User: Which surface of the target does this binder cover? The target is a Hyphomicrobiales sequence annotated as threonyl-tRNA synthetase (COG0441), possibly a single domain.

Target: MLTGPLCRAGRALVEISRDNLAKLSKVDASVIEDFERKIDKPSAETINQLQSALEDLGAVFIPEDERGVGVRLKFTASEAKRIAILEGEGGIIAQDDVT

Starting minibinder: MRRVRRLLRRVRRRLRRARSRLEDIASFRRAAVELLRQIEEARAAGEGIDEELRAAIMDPVIDELFQARDEARARQ

A model of the two together, with the target as the first chain:
């Protein structure tokens, strides 16, 4: 099951803000923040929405086994760099959303 | 090359769907993820897709995404 720290790690790997994850997942940004900060654990349905949105962006959550638990990208480092350039130069993902 | 052509045809169909939503947050990334999903499905079906073939499939699609963005910018 996706944890708050794994959600934060996955979001960092796919390089999106909480606000953008909120738009993509249909989960309020305040709920995401509380989840990531381990303040409040949302419903399993909400956790699944967040996980699905991050997976749609290329996050792969590694199931726990004897080697541990984690998250990685589907992309190679070269591909991730090219996609980040495409997204940043296109203005699709802003670095700090204006509140 | 028949495997590459088949994969590219499937990806380009998905790209057309993603292209209609390119102004959406992360639409470019979603198109690339869909391509990778199709590559993983082909690997699971026993197609021998090594790192070189993966790059040969990925690079032209990412190039097309840059072209689509440049064309959209030119219209604004």
């Amino acid at each position: 099951m996706l944890t708050g720290p794994l959600c934060r790690a996955g979001r960092a790997l796919v390089e999106i803000s909480r606000d953008n994850l909120a738009k993509l997942s249909k989960v309020d940004a305040s709920v995401i923040e509380d989840f990531e900060r381990k303040i409040d654990k949302p419903s399993a349905e909400t956790i699944n929405q967040l996980q699905s949105a991050l997976e749609d962006l290329g996050a792969v959550f590694i199931p726990e086994d004897e080697r541990g638990v984690g998250v990685r990208l589907k992309f190679t480092a070269s591909e991730a760099k090219r996609i980040a350039i495409l997204e940043g130069e296109g203005g699709i993902i802003a670095q700090d959303d204006v509140t | 090359m028949r495997r590459v052509r088949r994969l590219l045809r499937r990806v380009r169909r998905r790209l057309r769907r993603a292209r209609s939503r390119l102004e959406d947050i992360a639409s470019f990334r979603r198109a690339a993820v869909e391509l990778l999903r199709q590559i993983e499905e082909a690997r699971a079906a026993g197609e021998g897709i090594d790192e070189e073939l993966r790059a040969a499939i990925m690079d032209p699609v990412i190039d097309e995404l840059f072209q689509a963005r440049d064309e959209a910018r030119a219209r604004q």

Expert: It covers a nonpolar patch formed by target Leu57, Phe75, Ile83 and Leu86, along with the charged target residues Glu79, Arg82 and Glu87. The 76-residue binder meets it with helices 2 and 3. All structures and outcomes here are computed, with nothing measured experimentally.

User: What does I25H+R54N do? Binder Ile25 in helix 2 grazes target Ile92, while Arg54 in helix 3 bonds to target Glu79 and the target Lys74 backbone.

Expert: It is predicted to diminish binding, so the start remains the running best. No reliable pose emerges. Asparagine lacks arginine's charge and reach, which may matter, but the edits cannot be separated.

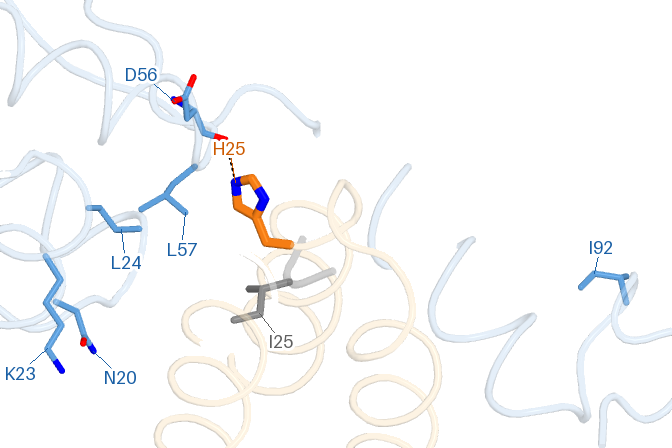
I25H near target Leu24, Leu57 and Ile92, with the old side chain gray, the new one orange and target residues blue. The close-ups each come from a single predicted structure, whose polar contacts are dashed; some don't hold up in repeat predictions, and the text doesn't count them.

User: And E51L+D59W, in helix 3? Glu51 brushes target Thr76, and Asp59 forms a salt bridge with target Arg82.

Expert: This variant is less likely to bind, by the model, and is dropped. Its placement is uncertain, perhaps because two nonpolar side chains suit this polar edge poorly.

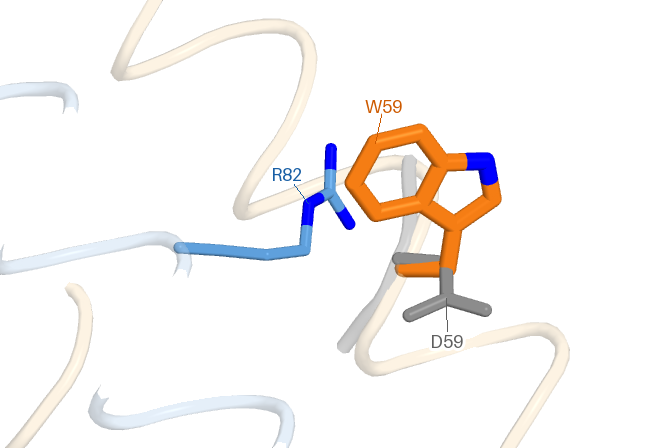
D59W beside target Arg82.

User: What about V33L+M58Y? Val33 in helix 2 rests on target Lys74 and Phe75, and Met58 in helix 3 on target Glu79.

Expert: The pair is expected to hurt and is not kept. There is no dependable structure to inspect, though the larger side chains might crowd the interface.

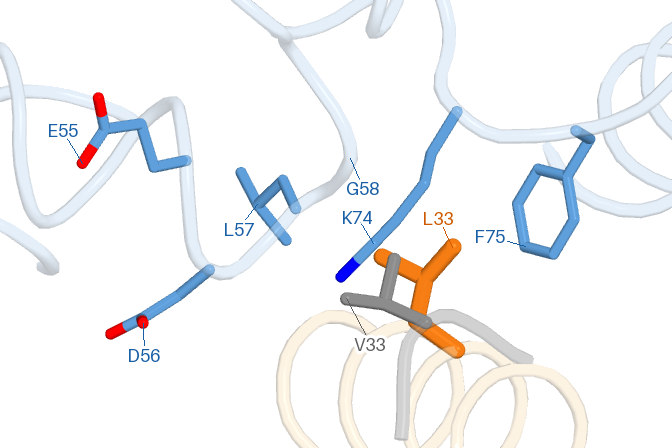
V33L near target Leu57, Lys74 and Phe75.

User: How does A26V+F28V+R30Q+A32L fare in helix 2? Ala26 and Arg30 skim target Leu24 and its surroundings, Phe28 meets target Leu86, and Ala32 meets target Phe75.

Expert: It is predicted to boost binding and becomes the running best. Val26 settles against target Leu24, and Leu32 reaches both target Phe75 and Ile83. Val28 still touches target Leu86, though Leu65 no longer does, and Gln30 grazes target Asp56. Fuller nonpolar packing is a plausible reason, but no single edit can take the credit.

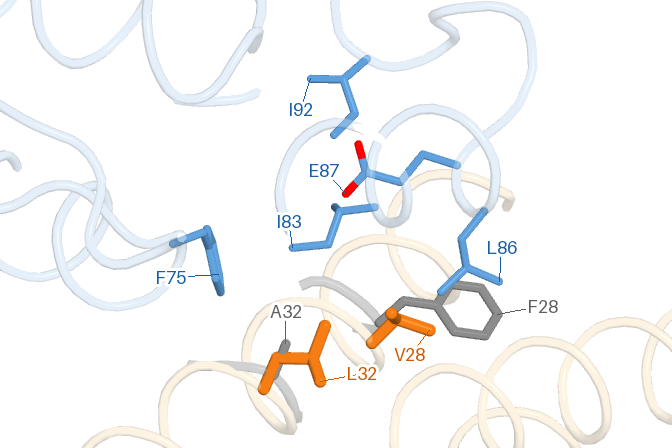
A32L and F28V with target Phe75, Ile83 and Leu86.

User: On that design, what of R54E+F66I? Arg54 holds target Glu79 and Lys74, and Phe66 in helix 3 lies on target Ile85 and Leu86.

Expert: By the model, it is far less likely to bind, so it is discarded. The pose is unresolved. Glutamate would plausibly turn attraction to target Glu79 into repulsion.

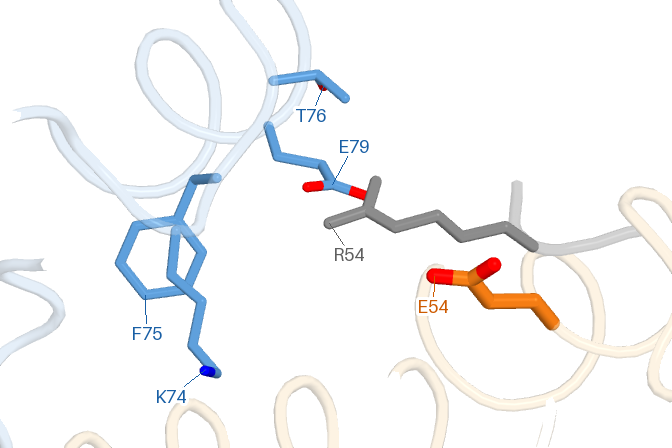
R54E near target Lys74 and Glu79.

User: And R37L+D63E+F66I+R69L? Arg37 in helix 2 skims target Lys74. In helix 3, Asp63 pairs with target Arg82, Phe66 covers target Ile85 and Leu86, and Arg69 hydrogen-bonds to the target Leu86 backbone.

Expert: These edits are expected to hurt badly and are dropped. No trustworthy pose appears. Leucine cannot supply arginine's side-chain hydrogen bond, which is one of several possible causes.

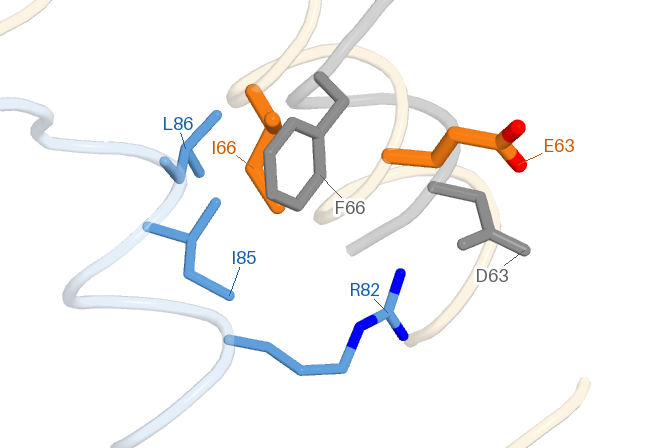
F66I and D63E with target Arg82, Ile85 and Leu86.

User: What happens with I25P+L32A? Ile25 now lies against target Glu87 and Ile92, and Leu32 against target Phe75 and Ile83.

Expert: It is predicted to diminish binding sharply, and the running best stands. The binder has no clear placement. Proline may disrupt helix 2, while alanine would fill less of the nonpolar patch.

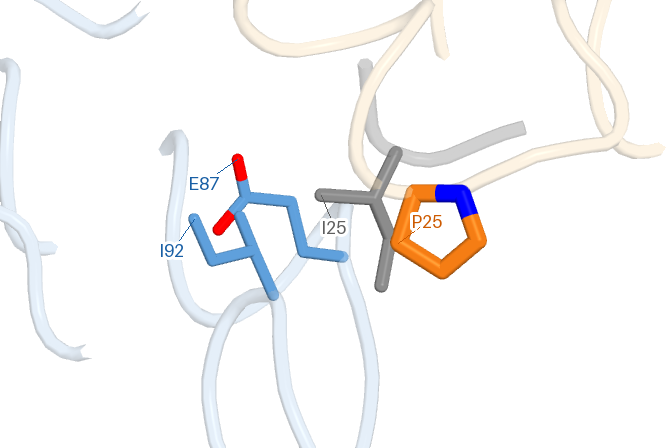
I25P beside target Glu87 and Ile92.

User: How about D63W+R69L, changing the partners of target Arg82 and Leu86?

Expert: This variant is much less likely to bind, by the model, and is set aside. Without a credible pose, the loss of a salt bridge and a hydrogen bond is only a suspected cause.

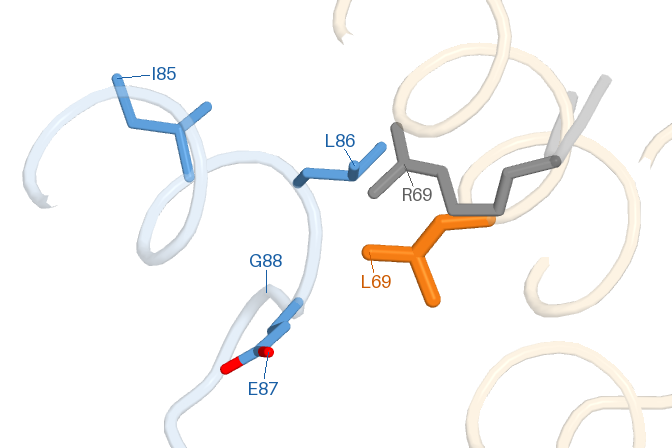
R69L near target Leu86 and Glu87.

User: And R29H+L36F, in helix 2? Arg29 bonds to the backbone of target Val14 and Leu57, leans on target Ile83 and pairs with target Glu87. Leu36 touches target Lys74 and Phe75.

Expert: It is expected to hurt greatly and is not carried forward. The complex is poorly defined. Histidine, shorter and mostly neutral, probably cannot span arginine's network, and phenylalanine may add crowding.

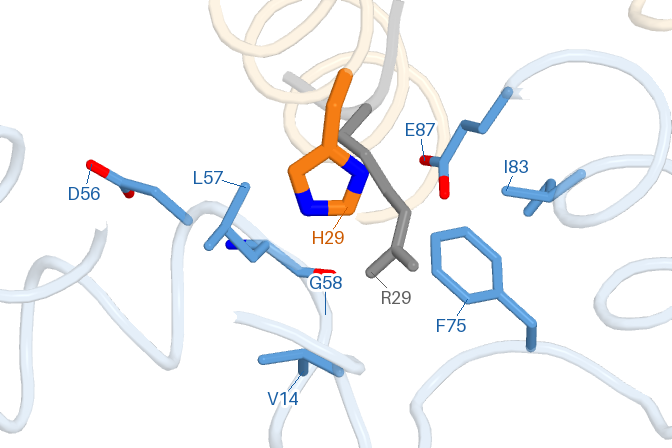
R29H among target Val14, Leu57 and Glu87.

User: What does D59N+P60E do in helix 3? Asp59 has a salt bridge and a backbone hydrogen bond with target Arg82, while Pro60 has no lasting target contact.

Expert: The pair is expected to help and joins the running best. Asn59 only grazes target Arg82, and Glu60 finds no partner. Gln30 and Val33 gain packing around target Asp56, while Val28 loses its packing and Arg69 its hydrogen bond with target Leu86. These contacts offer no clear explanation, though removing proline may steady the helix.

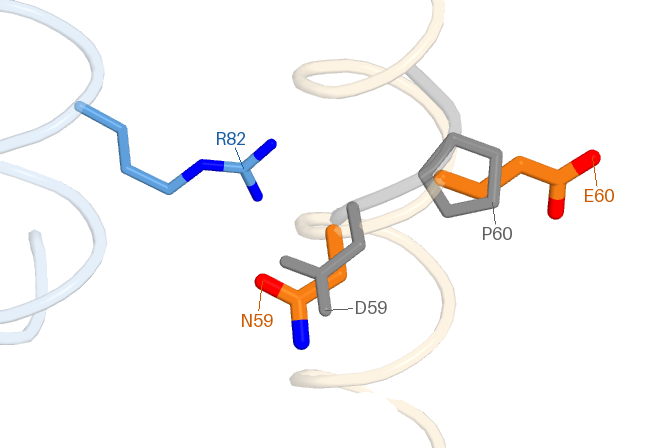
D59N and P60E with target Arg82.

User: And S27I+F66Y? Ser27 in helix 2 has no regular target partner, while Phe66 contacts target Arg82, Ile85 and Leu86.

Expert: This variant is more likely to bind, by the model, and both edits stay. Tyr66 lies on target Leu86 and Glu87 and hydrogen-bonds to the latter, while Ile27 remains unengaged. New hydrogen bonds also link Arg21 to the target Glu87 backbone and Gln30 to target Asp56. A ring tipped with a hydroxyl may suit this boundary between nonpolar and acidic surface.

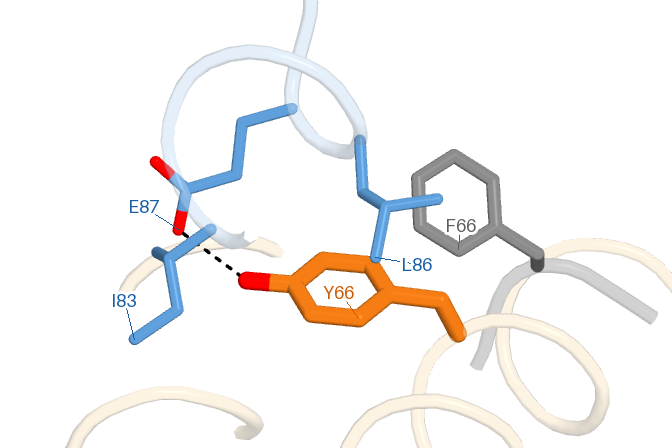
F66Y beside target Leu86 and Glu87.

User: What of R29N+I62Q? Arg29 still links target Val14, Leu57 and Glu87, and Ile62 in helix 3 rests on target Glu79.

Expert: It is predicted to diminish binding greatly and is dropped. No convincing pose results. As with histidine, a shorter residue at 29 probably breaks the network, although I62Q may contribute.

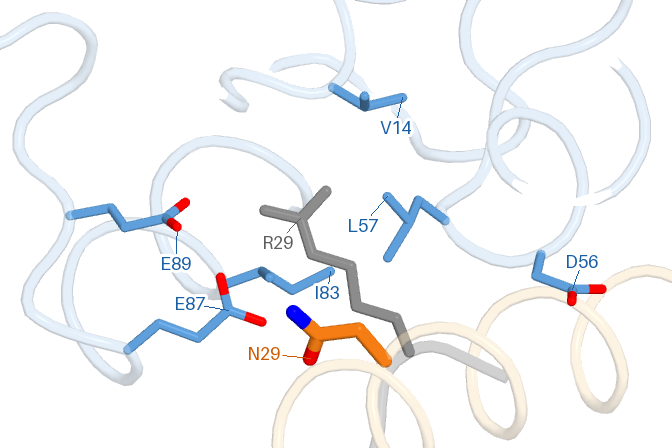
R29N near target Val14, Leu57 and Glu87.

User: How does Q30R+Y66I compare? Gln30 hydrogen-bonds to target Asp56, and Tyr66 to target Glu87.

Expert: It is expected to hurt, so the running best holds. Arg30 gains a salt bridge with target Asp56, but Ile66 keeps only target Leu86. The new charge pair may not repay the lost tyrosine contacts.

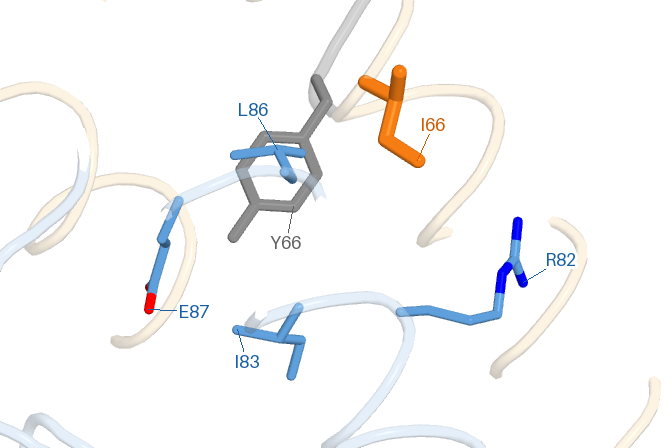
Y66I with target Leu86 and Glu87.

User: And Q30E+Y66I, replacing the same two hydrogen-bonding residues?

Expert: By the model, this too is less likely to bind and is left behind. Glu30 puts a negative charge beside target Asp56, and Ile66 again touches only target Leu86. Opposite charges at 30 fare alike, suggesting that losing tyrosine, glutamine or both matters more than the charge.

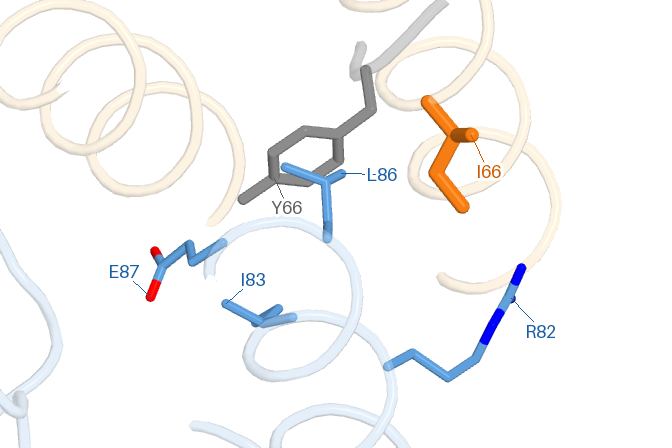
Y66I near target Ile83, Leu86 and Glu87.

User: What about V11S+I25V+V26E+Y66I? Val11 in helix 1 has no stable target contact. Ile25 meets target Glu87, Val26 target Leu24, and Tyr66 target Leu86 and Glu87.

Expert: The set is predicted to diminish binding steeply and is rejected. Ser11 stays unengaged, and Val25 keeps target Glu87 while Ile66 loses it. Glu26 hydrogen-bonds to target Asn20 but lies against target Leu24 and Leu57, and Leu22 loses packing nearby. Placing a charge against leucines may add to the cost of removing tyrosine.

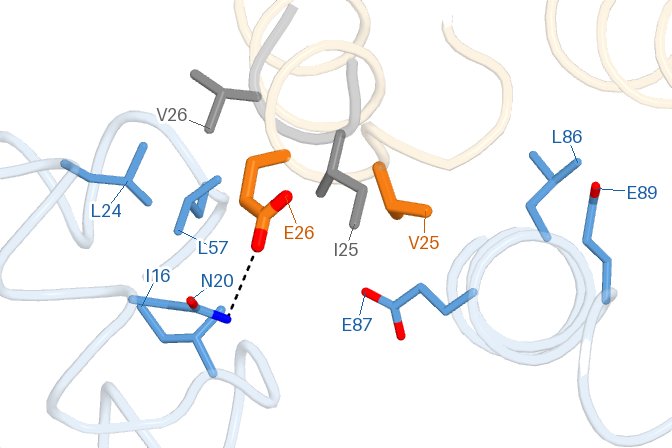
V26E and I25V with target Asn20, Leu24, Leu57 and Glu87.

User: And L22T+L32I+E40S+N59I? In helix 2, Leu22 covers target Asn20, Lys23 and Leu24, Leu32 meets target Phe75 and Ile83, and Glu40 brushes target Lys74. Asn59 now hydrogen-bonds to target Arg82.

Expert: It is expected to hurt severely, and none of it stays. Ile32 keeps both partners, but Thr22 merely skims target Asn20, Ile59 skims target Arg82, and Ser40 is unengaged. Lost packing at 22 and the lost bond at 59 are plausible causes.

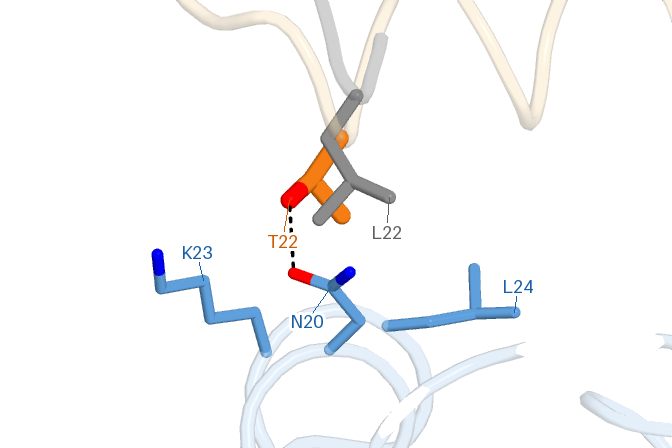
L22T beside target Asn20, Lys23 and Leu24.

User: What does L36A+G48E do? Leu36 touches target Lys74 and Phe75, while Gly48 sits in a loop with no lasting target contact.

Expert: It is predicted to boost binding and becomes the running best. Ala36 keeps only target Lys74, which Val33 releases, and Glu48 has no partner. Arg54 regains its bond to the target Lys74 backbone. A smaller residue may let the helices settle, though the loop edit could also be responsible.

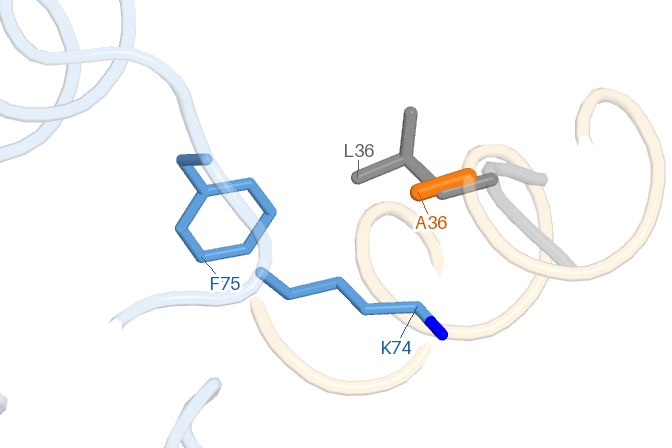
L36A with target Lys74 and Phe75.

User: How about V26A+L32A+A36L+Y66I? Val26 contacts target Leu24, Leu32 target Phe75 and Ile83, Ala36 target Lys74, and Tyr66 target Leu86 and Glu87.

Expert: This variant is far less likely to bind, by the model, and is dropped. Ala26 retains its partner and Leu36 recovers target Phe75, but Ala32 loses target Ile83 and Ile66 loses target Glu87. Arg29, Gln30 and Arg54 each lose a hydrogen bond, suggesting that altered packing unsettles the polar contacts too.

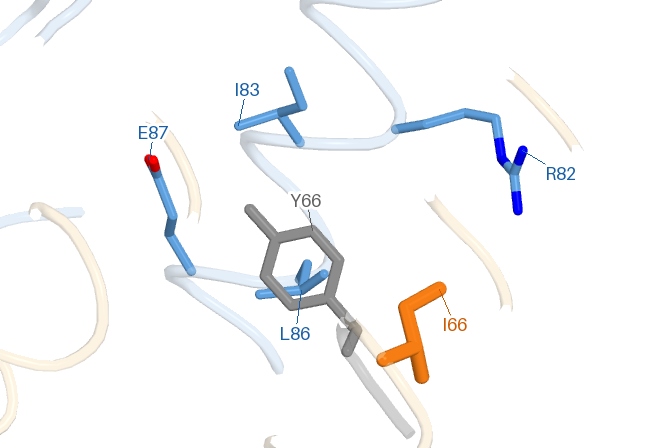
Y66I beside target Arg82, Leu86 and Glu87.

User: And N59D+I62N? Asn59 hydrogen-bonds to target Arg82, and Ile62 leans on target Glu79.

Expert: The pair is expected to hurt greatly and is not kept. Asp59 restores the salt bridge, but Asn62 only grazes target Ile83 and Leu86, and Arg69 loses the bond it has regained with the target Leu86 backbone. Together with the I62Q variant, this hints that position 62 needs nonpolar bulk.

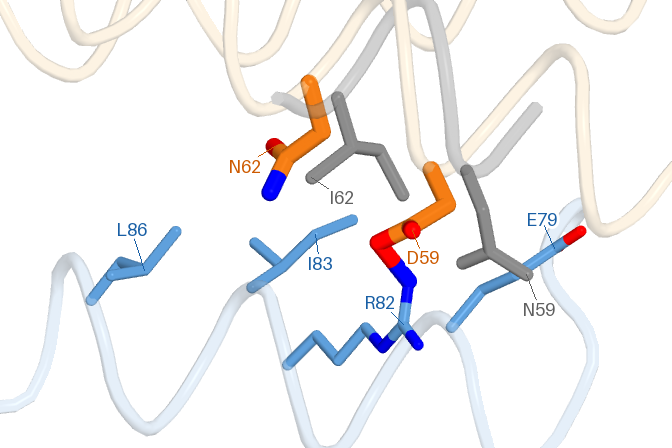
I62N and N59D with target Glu79, Arg82, Ile83 and Leu86.

User: Which design is best overall?

Expert: The one carrying A26V+S27I+F28V+R30Q+A32L+L36A+G48E+D59N+P60E+F66Y. By the model, it is far more likely to bind than the start, and its interface is predicted with confidence.

Final sequence: MRRVRRLLRRVRRRLRRARSRLEDIVIVRQALVELARQIEEARAAGEEIDEELRAAIMNEVIDELYQARDEARARQ

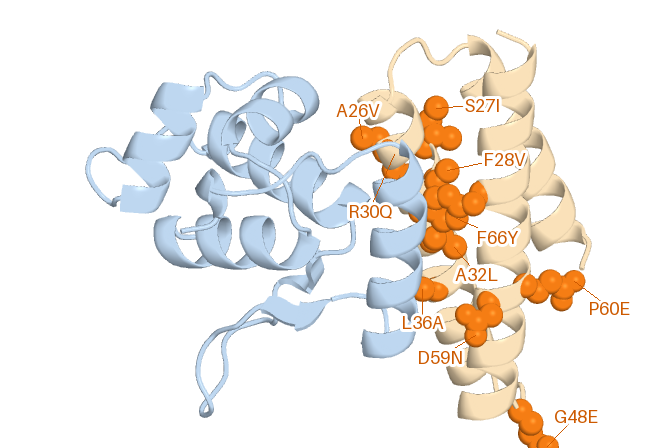
The whole final complex, with the target pale blue, the binder pale orange and side chains that differ from the start as orange spheres.

User: What does this target want from a binder?

Expert: The predictions favor nonpolar packing secured by polar contacts, though every edit comes in a group, so individual roles are inferred. In helix 2, they favor Leu22 and Val26 on target Leu24, Ile25 against target Glu87, and Leu32 and Val33 on target Phe75, with a small residue at 36. Arg29 supplies the reach and charge to join the target backbone and target Glu87, and Gln30 bonds to target Asp56.

In helix 3, they favor Arg54 for target Glu79, Asn59 and Asp63 for target Arg82, nonpolar residues at 58 and 62, Tyr66 over target Leu86 and Glu87, and Arg69 for the target Leu86 backbone. They argue against proline within these helices, shortening Arg29, Arg54 or Arg69, charge at 26, alanine at 32, polar residues at 62 and isoleucine at 66. They also discourage giving up packing to gain a salt bridge.